# A minibinder's interface with GrpE

Target, nucleotide exchange factor GrpE: MADTQPIMIEVGAGELIDKITILNIKSERMSDEAKLKNVRHELGVLSAARDAALEDTAELQKLTAALKEVNEALWVIEDDIRECERDKDFGEKFVALARAVYVTNDKRAALKKDINLETGATIVEEKSYTEFD

Starting minibinder, 93 residues: SYELTPEGKAEVREVLEALKAKYPESNTDGLIKELDNIENAAEYMYAVHAMAEFMASELDESYDFDFDDFKKDPRSYRSRLIRFLRRLIRRKQ

Here is the predicted structure of the unmutated complex.
């Protein structure tokens, strides 16, 4: 059997912090222990990368907290829009939620950019070498 | 920047009405009604995008539109999305 090898890619600090905030939210809100095991593992790996590459400044802490709040809002919006989709309800509620997804993702992108500017760093992200085209 | 013109809105409405006629179970009436209340072009097109993505999933059709492309070239994005929706209208049952 062939061993898997990590795939190394460069990512900006904003992308790394974004993934960490999402994994924190998953660890706080999911109840499936098999999924949580994978979440905690990935969170550990990415947190170690953050700690090795980035200085933990007060501004980075502020931006990280803001990005987490945005991702928490997206978590709720996505749950609500999936409910509309299950009901095939494309009415007023669906439209409001779709607009909220767009607006909130725009805020998320701006915060990721701000983190990149604050840190000035490019982070190498390790990925498992398990999927081929 | 891209602006919503009366002609552009009329085209989207025409396509959504045709989708409603072909796929009545998808209940697109709410979207058609609410689109008239949206002034921001990106929010307007995102609402259409989100509905299209869900319909593609329900119909087991490929949907490979990245809405970030709207920021780069709004007219091209809109044309591709409208063409996709027209393909769903022409789809064999």
């Amino acid at each position: 059997m062939a061993d898997t090898q990590p795939i190394m890619i460069e990512v900006g600090a904003g992308e790394l912090i974004d993934k960490i905030t999402i994994l924190n939210i998953k660890s706080e809100r999911m109840s499936d222990e098999a999924k949580l095991k994978n979440v905690r593992h990935e969170l550990g790996v990415l947190s170690a990368a953050r700690d090795a590459a980035l200085e933990d400044t007060a501004e980075l802490q502020k931006l990280t907290a803001a990005l987490k709040e945005v991702n928490e809002a997206l978590w709720v919006i996505e749950d609500d829009i999936r409910e509309c989709e299950r009901d095939k309800d494309f009415g007023e509620k669906f439209v409001a939620l779709a607009r909220a997804v767009y607006v909130t993702n725009d805020k998320r992108a701006a915060l990721k950019k701000d983190i990149n500017l604050e840190t000035g760093a490019t982070i190498v992200e390790e990925k498992s070498y398990t999927e081929f085209d | 920047s891209y602006e919503l013109t009366p002609e552009g809105k009329a085209e989207v409405r025409e396509v959504l009405e045709a989708l409603k006629a072909k796929y009545p179970e998808s209940n697109t009436d709410g979207l058609i009604k609410e689109l008239d209340n949206i002034e921001n072009a990106a929010e307007y097109m995102y609402a259409v995008h989100a509905m299209a993505e869900f319909m593609a999933s329900e119909l087991d059709e490929s949907y490979d539109f990245d809405f970030d492309d709207f920021k780069k070239d709004p007219r091209s994005y809109r044309s591709r999305l409208i063409r996709f929706l027209r393909r769903l209208i022409r789809r064999k049952q």

The site on GrpE comprised a loop, K88 to G91, and the helices on either side. Target F90, F94, V95, A98 and Y102 formed a largely hydrophobic strip, bordered by charged residues including E85, K88, E92, R99 and D106. The starting binder covered it mainly with helix 3, supported by helices 2 and 4.

Nothing here was measured experimentally: structures and binding effects alike were computational predictions. Each step was compared with the template, meaning the best design up to that point.

## The F90 and Y102 ends of the target site

Step 1. With T28L, predicted binding came out stronger than for the starting design. Binder T28, in a loop, had only grazed target F90, whereas leucine packed against the ring. Binder N27 also gained a hydrogen bond to target D89. A larger, nonpolar side chain probably suited the aromatic surface better than threonine did. T28L was carried into the template.

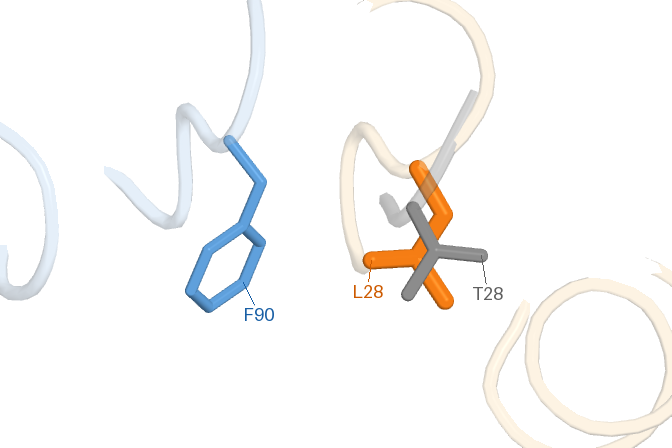
T28L beside target F90, with the old side chain in gray, the new one in orange and the target in blue. Each close-up shows one of several predicted models, with close polar atoms joined by dashes; the text goes by what most predictions agree on, which may be fewer bonds.

Step 2. The short version for N27Y: binding was predicted to be worse. In the binder loop, N27 had made backbone hydrogen bonds with target K88 and F90, as well as its bond to D89. Tyrosine exchanged these for packing against K88, and binder L28 came away from F90. The added ring apparently could not make up for the polar contacts, and N27 stayed.

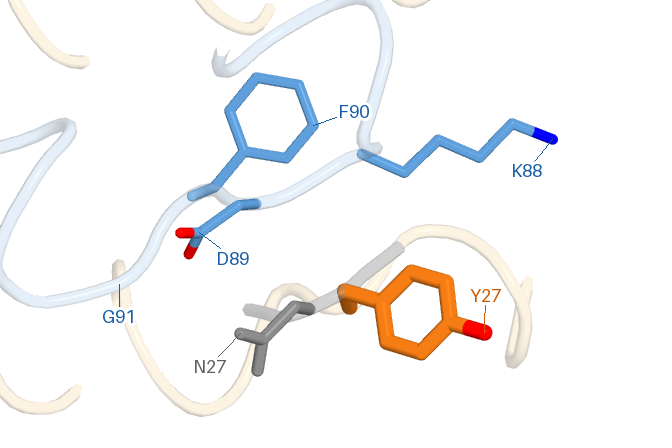
N27Y with target K88, D89, F90 and G91.

Step 3. For the K71W variant, the modelled interface bound worse. Binder K71, on helix 4, lay in only light contact with target Y102 and D106 in this template. Tryptophan packed against Y102 but removed a positive charge near D106, the lysine's salt-bridge partner in the starting design. That charge may have been worth more than the aromatic contact. The edit was dropped.

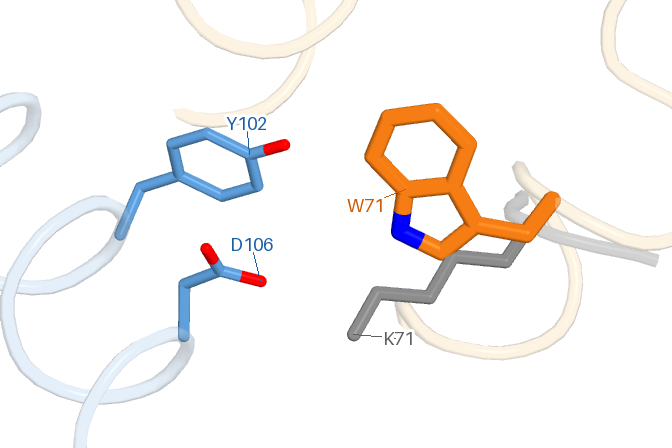
K71W with target Y102 and D106.

## Around the hydrophobic strip

Step 4. If F54V went ahead, the template was expected to be matched as a binder of GrpE. On binder helix 3, valine packed against target E85 and F90, as phenylalanine had. Binder L31 shifted from target F90 to V95, losing a backbone hydrogen bond, while binder M55 reached F90 and binder E39 paired with target R99. The gains and losses seemed to cancel, and F54 was kept.

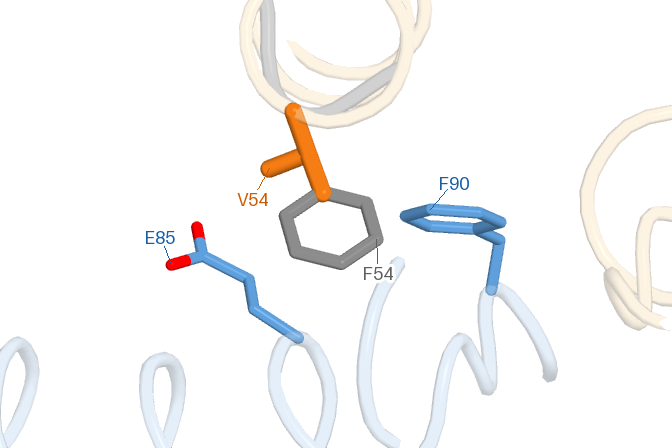
F54V with target E85 and F90, the old binder superimposed on the new pose.

Step 5. It seemed from the predictions that the A47N variant bound far less strongly than the template. Binder A47, on helix 3, had rested lightly against target F94, V95 and A98. With asparagine, the binder could not be placed reliably, so no new contacts could be assigned. A larger, polar group was plausibly a poor fit for this close, nonpolar space. Alanine remained.

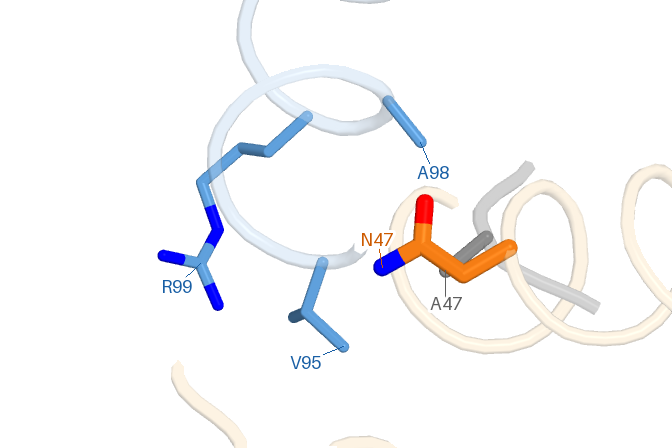
A47N with target V95, A98 and R99.

Step 6. With M55V, computed binding came out weaker than for the template. Neither side chain at this helix 3 position kept a consistent contact with GrpE. Elsewhere, binder N27 traded its hydrogen bond to target D89 for one to the K88 backbone, and binder L31 and I38 gained packing on target F94 and V95, respectively. These indirect shifts did not clearly explain the result. M55 was retained.

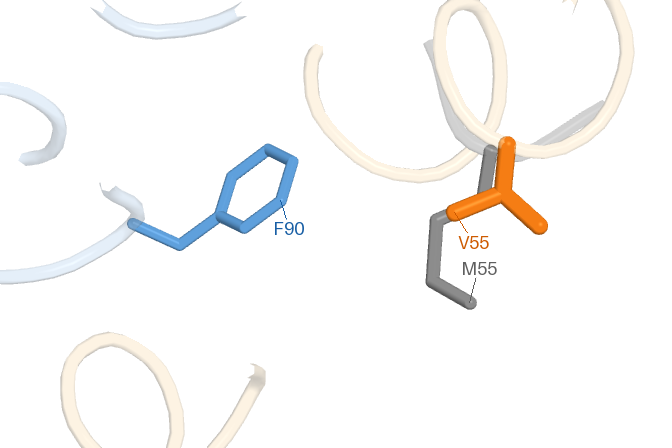
M55V with target F90.

Step 7. The short version for A47R: far worse predicted binding. In place of alanine's slight contact with target F94, V95 and A98, there was no trustworthy model of the complex. Arginine is long and charged, and it probably could not fit between binder helix 3 and that hydrophobic surface. The template was unchanged.

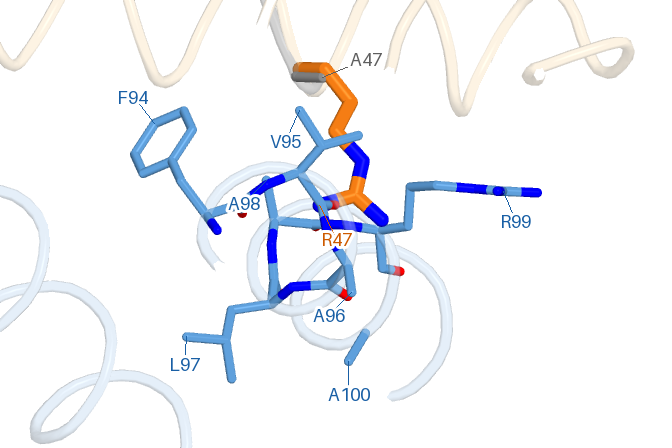
A47R with target F94 through A100, the variant superimposed on the earlier design's pose.

Step 8. For the L31W variant, the interface was predicted to bind far worse. Binder L31, on helix 2, had both packed against target F90 and shared a backbone hydrogen bond with it. The tryptophan variant gave no dependable binding arrangement. Its bulky ring may have kept the backbones too far apart to pair, and leucine was kept.

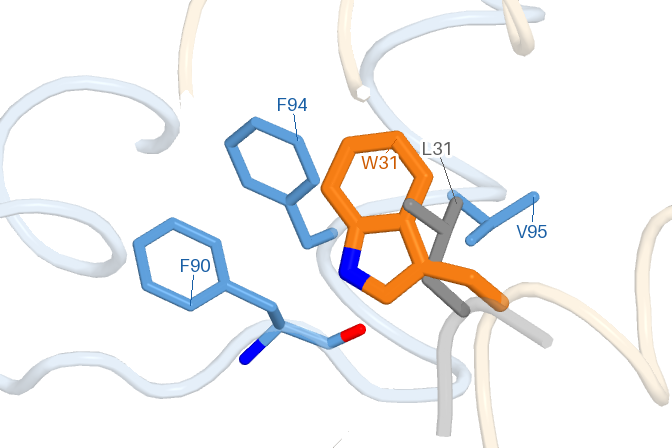
L31W with target F90, F94 and V95.

## The binder's loops

Step 9. If N27F went ahead, the template was expected to remain the better binder. Phenylalanine preserved the backbone hydrogen bonds with target K88 and F90, but it packed against D89 where asparagine had hydrogen-bonded. Binder L31 slid from target F90 to V95, and new salt bridges from binder E34 and E39 to target R99 did not compensate. Both aromatic replacements had lost the D89 bond, suggesting that it mattered. N27 stayed.

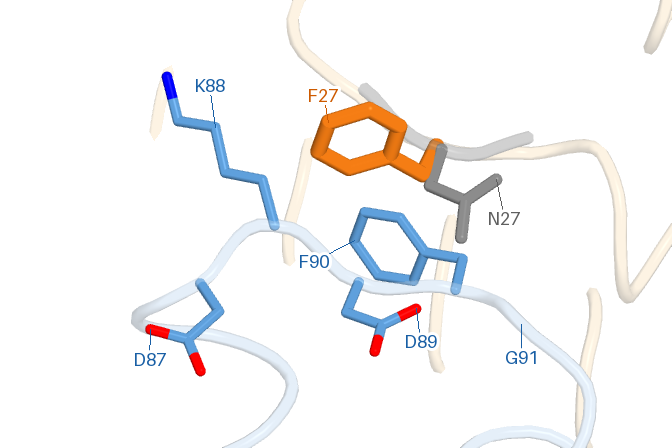
N27F with target D87 through G91.

Step 10. The K92R variant seemed, by computation, to bind about as strongly as the template. Binder position 92 lay in the C-terminal tail, where neither lysine nor arginine had a lasting contact with GrpE. An edit that preserved charge away from the site presumably had little to act on, and it was not adopted.

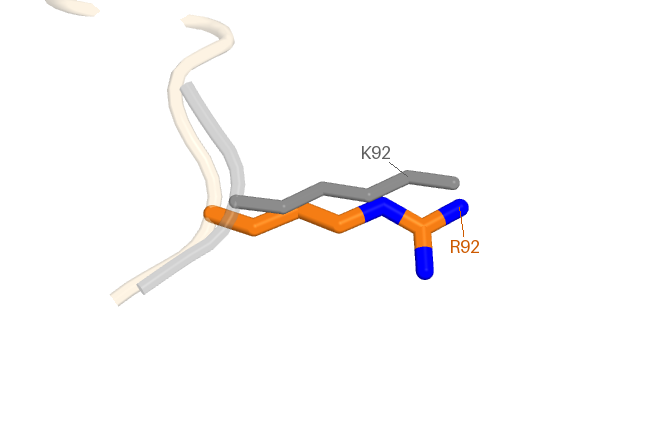
K92R on the binder, with no target residue near enough to be drawn.

## Along the target helix from E92 to V103

Step 11. With A47L, modelled binding came out weaker than for the template. Leucine reached from binder helix 3 to pack against target V95, A98 and R99, a fuller contact than alanine's. However, packing was lost between binder L31 and target F90, binder I38 and target R99, and binder M51 and target F94. Leucine was better tolerated than asparagine or arginine, but its bulk likely wedged neighbouring surfaces apart. A47 was kept.

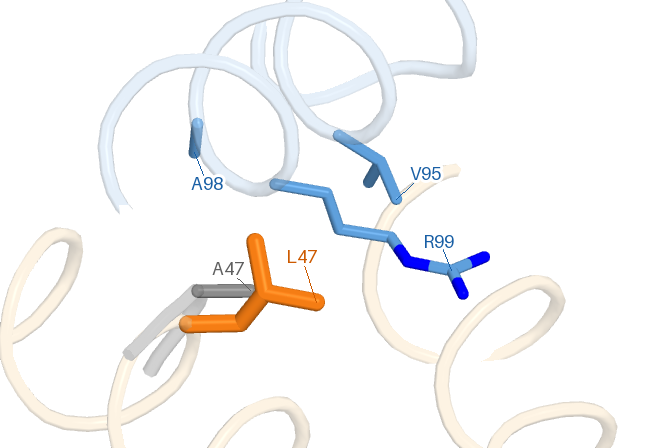
A47L with target V95, A98 and R99.

Step 12. The short version for E43K: binding was expected to be worse. Binder E43, on helix 3, had formed a salt bridge with target R99 and lain against Y102. Lysine packed against R99, Y102 and V103, but could not pair with the positive arginine. Although binder K33 and E34 gained salt bridges to target E92 and R99, respectively, the charge reversal apparently cost more. The edit was set aside.

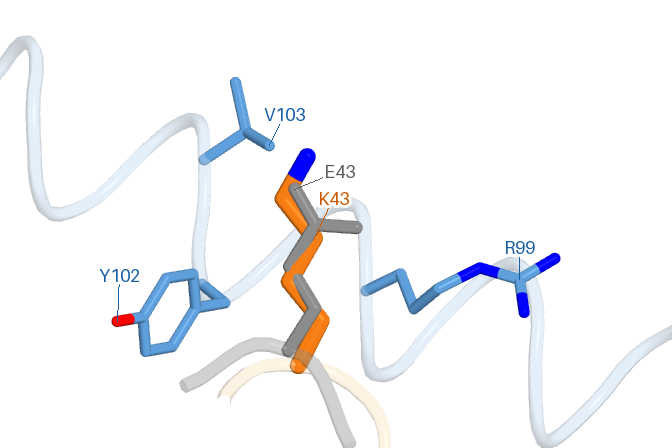
E43K with target R99, Y102 and V103.

Step 13. For the E34F variant, the computed interface bound worse. Binder E34, on helix 2, had packed against target E92 and V95 despite sharing E92's negative charge. Phenylalanine kept the packing and removed that repulsion, so the local contacts did not explain the outcome. The accompanying loss of the hydrogen bond from binder N27 to target D89 may have contributed. E34 remained.

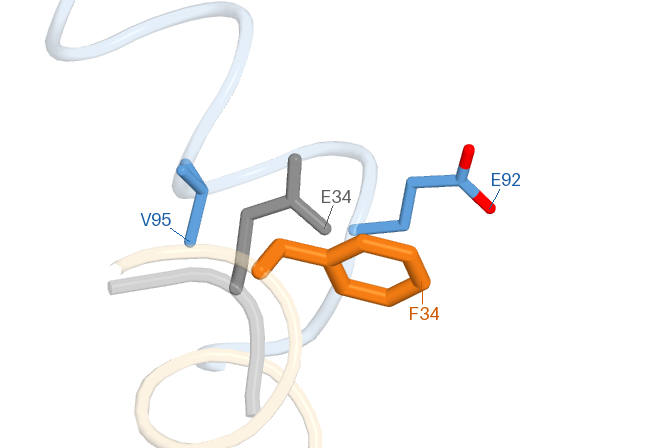
E34F with target E92 and V95.

Step 14. If A42L went ahead, the template was predicted to stay the better binder. Both alanine and leucine, early in binder helix 3, packed against target Y102, and no other contact changed. Crowding by the larger side chain was possible, but the contacts offered no clear cause. Alanine was retained.

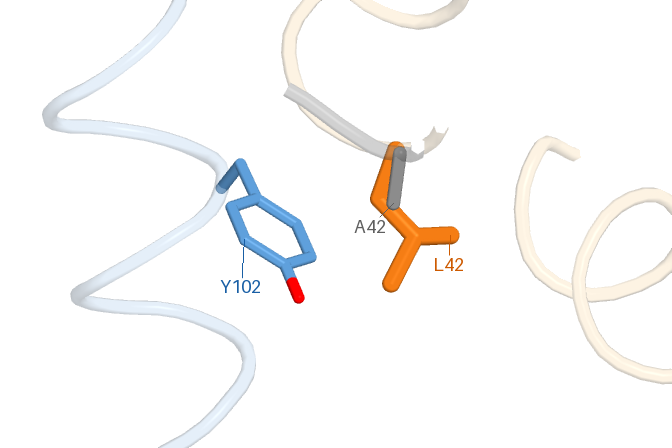
A42L with target Y102.

## The E85 and K88 side of the target site

Step 15. It seemed from the predictions that the A50R variant bound more strongly than the template. Binder A50, on helix 3, had only brushed target E85, F94 and A98. Arginine formed salt bridges with target E78 and E85 and packed against I81 and F94. Its long stem and charged tip appeared to suit this mixed surface well enough to outweigh the nearby positive charge of target R82. A50R joined T28L in the template.

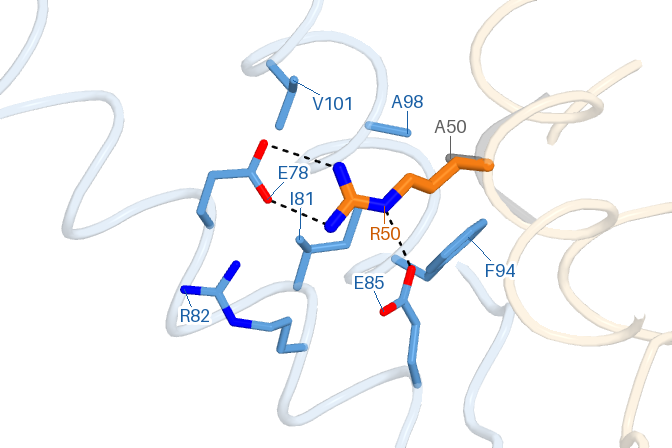
A50R with target E78, I81, R82, E85, F94, A98 and V101.

Step 16. With R50K, predicted binding came out far weaker than for the new template. Lysine packed only against target A98, losing the salt bridges to E78 and E85 and the packing on I81 and F94. Positive charge alone was evidently not enough. Arginine's longer reach and broad guanidinium group probably made those contacts possible, and R50 was kept.

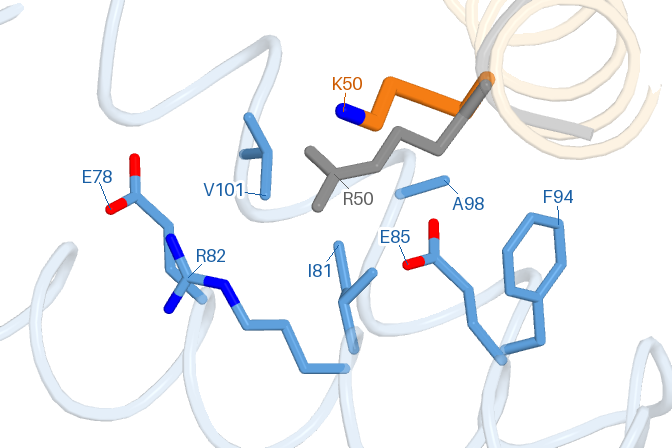
R50K with target E78, I81, R82, E85, F94, A98 and V101.

Step 17. The short version for S26Y: better predicted binding. Serine, in the binder loop, had scarcely reached target K88 and F90, while tyrosine packed against both. Binder N27 and G30 gained backbone hydrogen bonds with target F90, binder L31 added packing on target V95, and binder E34 moved clear of target E92, though binder I38 lost its packing on target R99. The ring may have helped seat the two loops together. S26Y was carried forward.

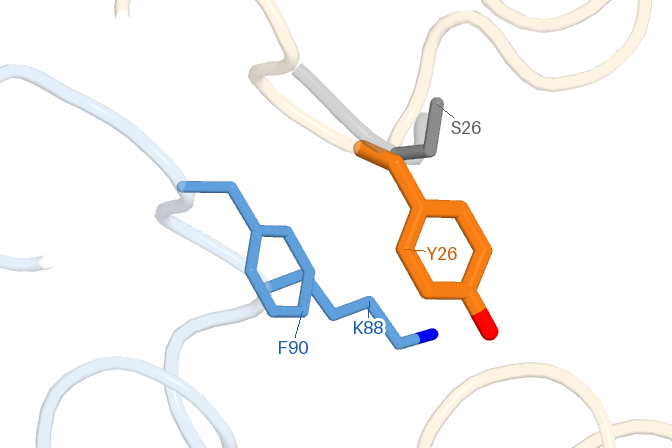
S26Y with target K88 and F90.

Step 18. For the F54Y variant, the modelled interface bound much as the template's did. Tyrosine on binder helix 3 kept the packing against target E85 and F90 and added a hydrogen bond to the E85 backbone, while binder M51 gained contact with target F94. The new bond may only have repaid the cost of taking a hydroxyl out of water. F54 stayed.

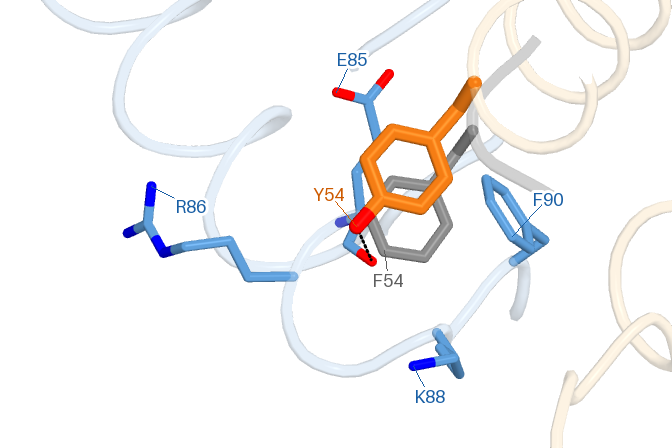
F54Y with target E85, R86, K88 and F90.

Step 19. If F54I went ahead, the template was expected to be roughly equalled as a binder. Isoleucine took over the packing against target E85 and F90. Binder E25 and N27 gained packing on target K88 and D89, respectively, and binder E58 formed a salt bridge with K88, without a net predicted benefit. The position seemed to need some nonpolar contact but no particular shape. The edit was not adopted.

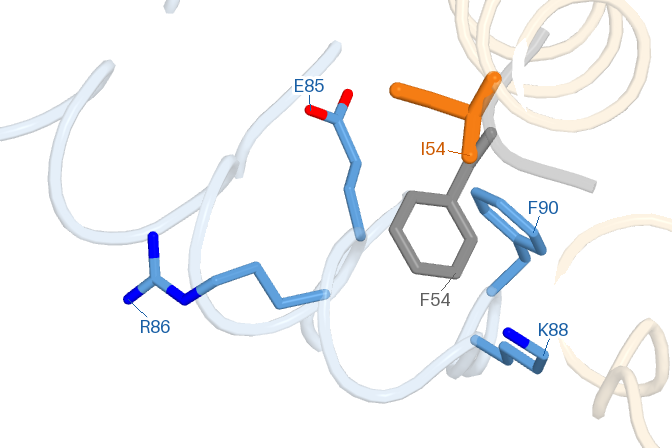
F54I with target E85, R86, K88 and F90.

## The whole interface

The best design overall was T28L/A50R/S26Y. Its predicted binding ranked far above that of the start, and its interface was modelled with confidence.

Final sequence: SYELTPEGKAEVREVLEALKAKYPEYNLDGLIKELDNIENAAEYMYAVHRMAEFMASELDESYDFDFDDFKKDPRSYRSRLIRFLRRLIRRKQ

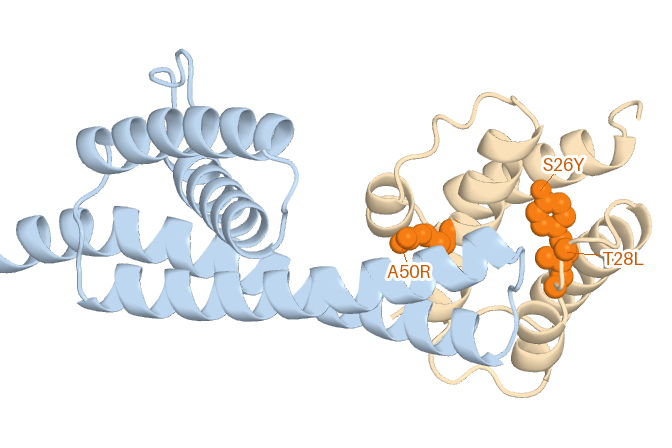
The final complex, with GrpE in pale blue, the binder in pale orange and the side chains changed by T28L/A50R/S26Y as orange spheres.

At the target's K88 to G91 loop, the predictions favored close backbone pairing surrounded by side-chain packing. Binder N27, G30 and L31 supplied the backbone hydrogen bonds, while an aromatic Y26 and the leucines at 28 and 31 gathered around target F90, along with binder M51 and F54. Asparagine was preferred at 27, probably for its bond to target D89. Position 54 accepted phenylalanine, tyrosine, valine or isoleucine about equally.

Along the target helices, the predictions favored arginine at binder position 50 to reach target E78 and E85, glutamate at 43 opposite target R99, and lysine at 71 near target D106. Small side chains were preferred at binder positions 42 and, above all, 47. Binder Y46 and F67 packed around target Y102, although neither was varied.

The predictions weighed most heavily against larger polar or charged residues at binder position 47, tryptophan at 31 and lysine at 50. They also disfavored aromatic residues at 27, phenylalanine at 34, leucine at 42 or 47, charge reversal at 43, valine at 55 and tryptophan at 71. In these models, added bulk helped where it reached unused target surface and left the main contacts intact.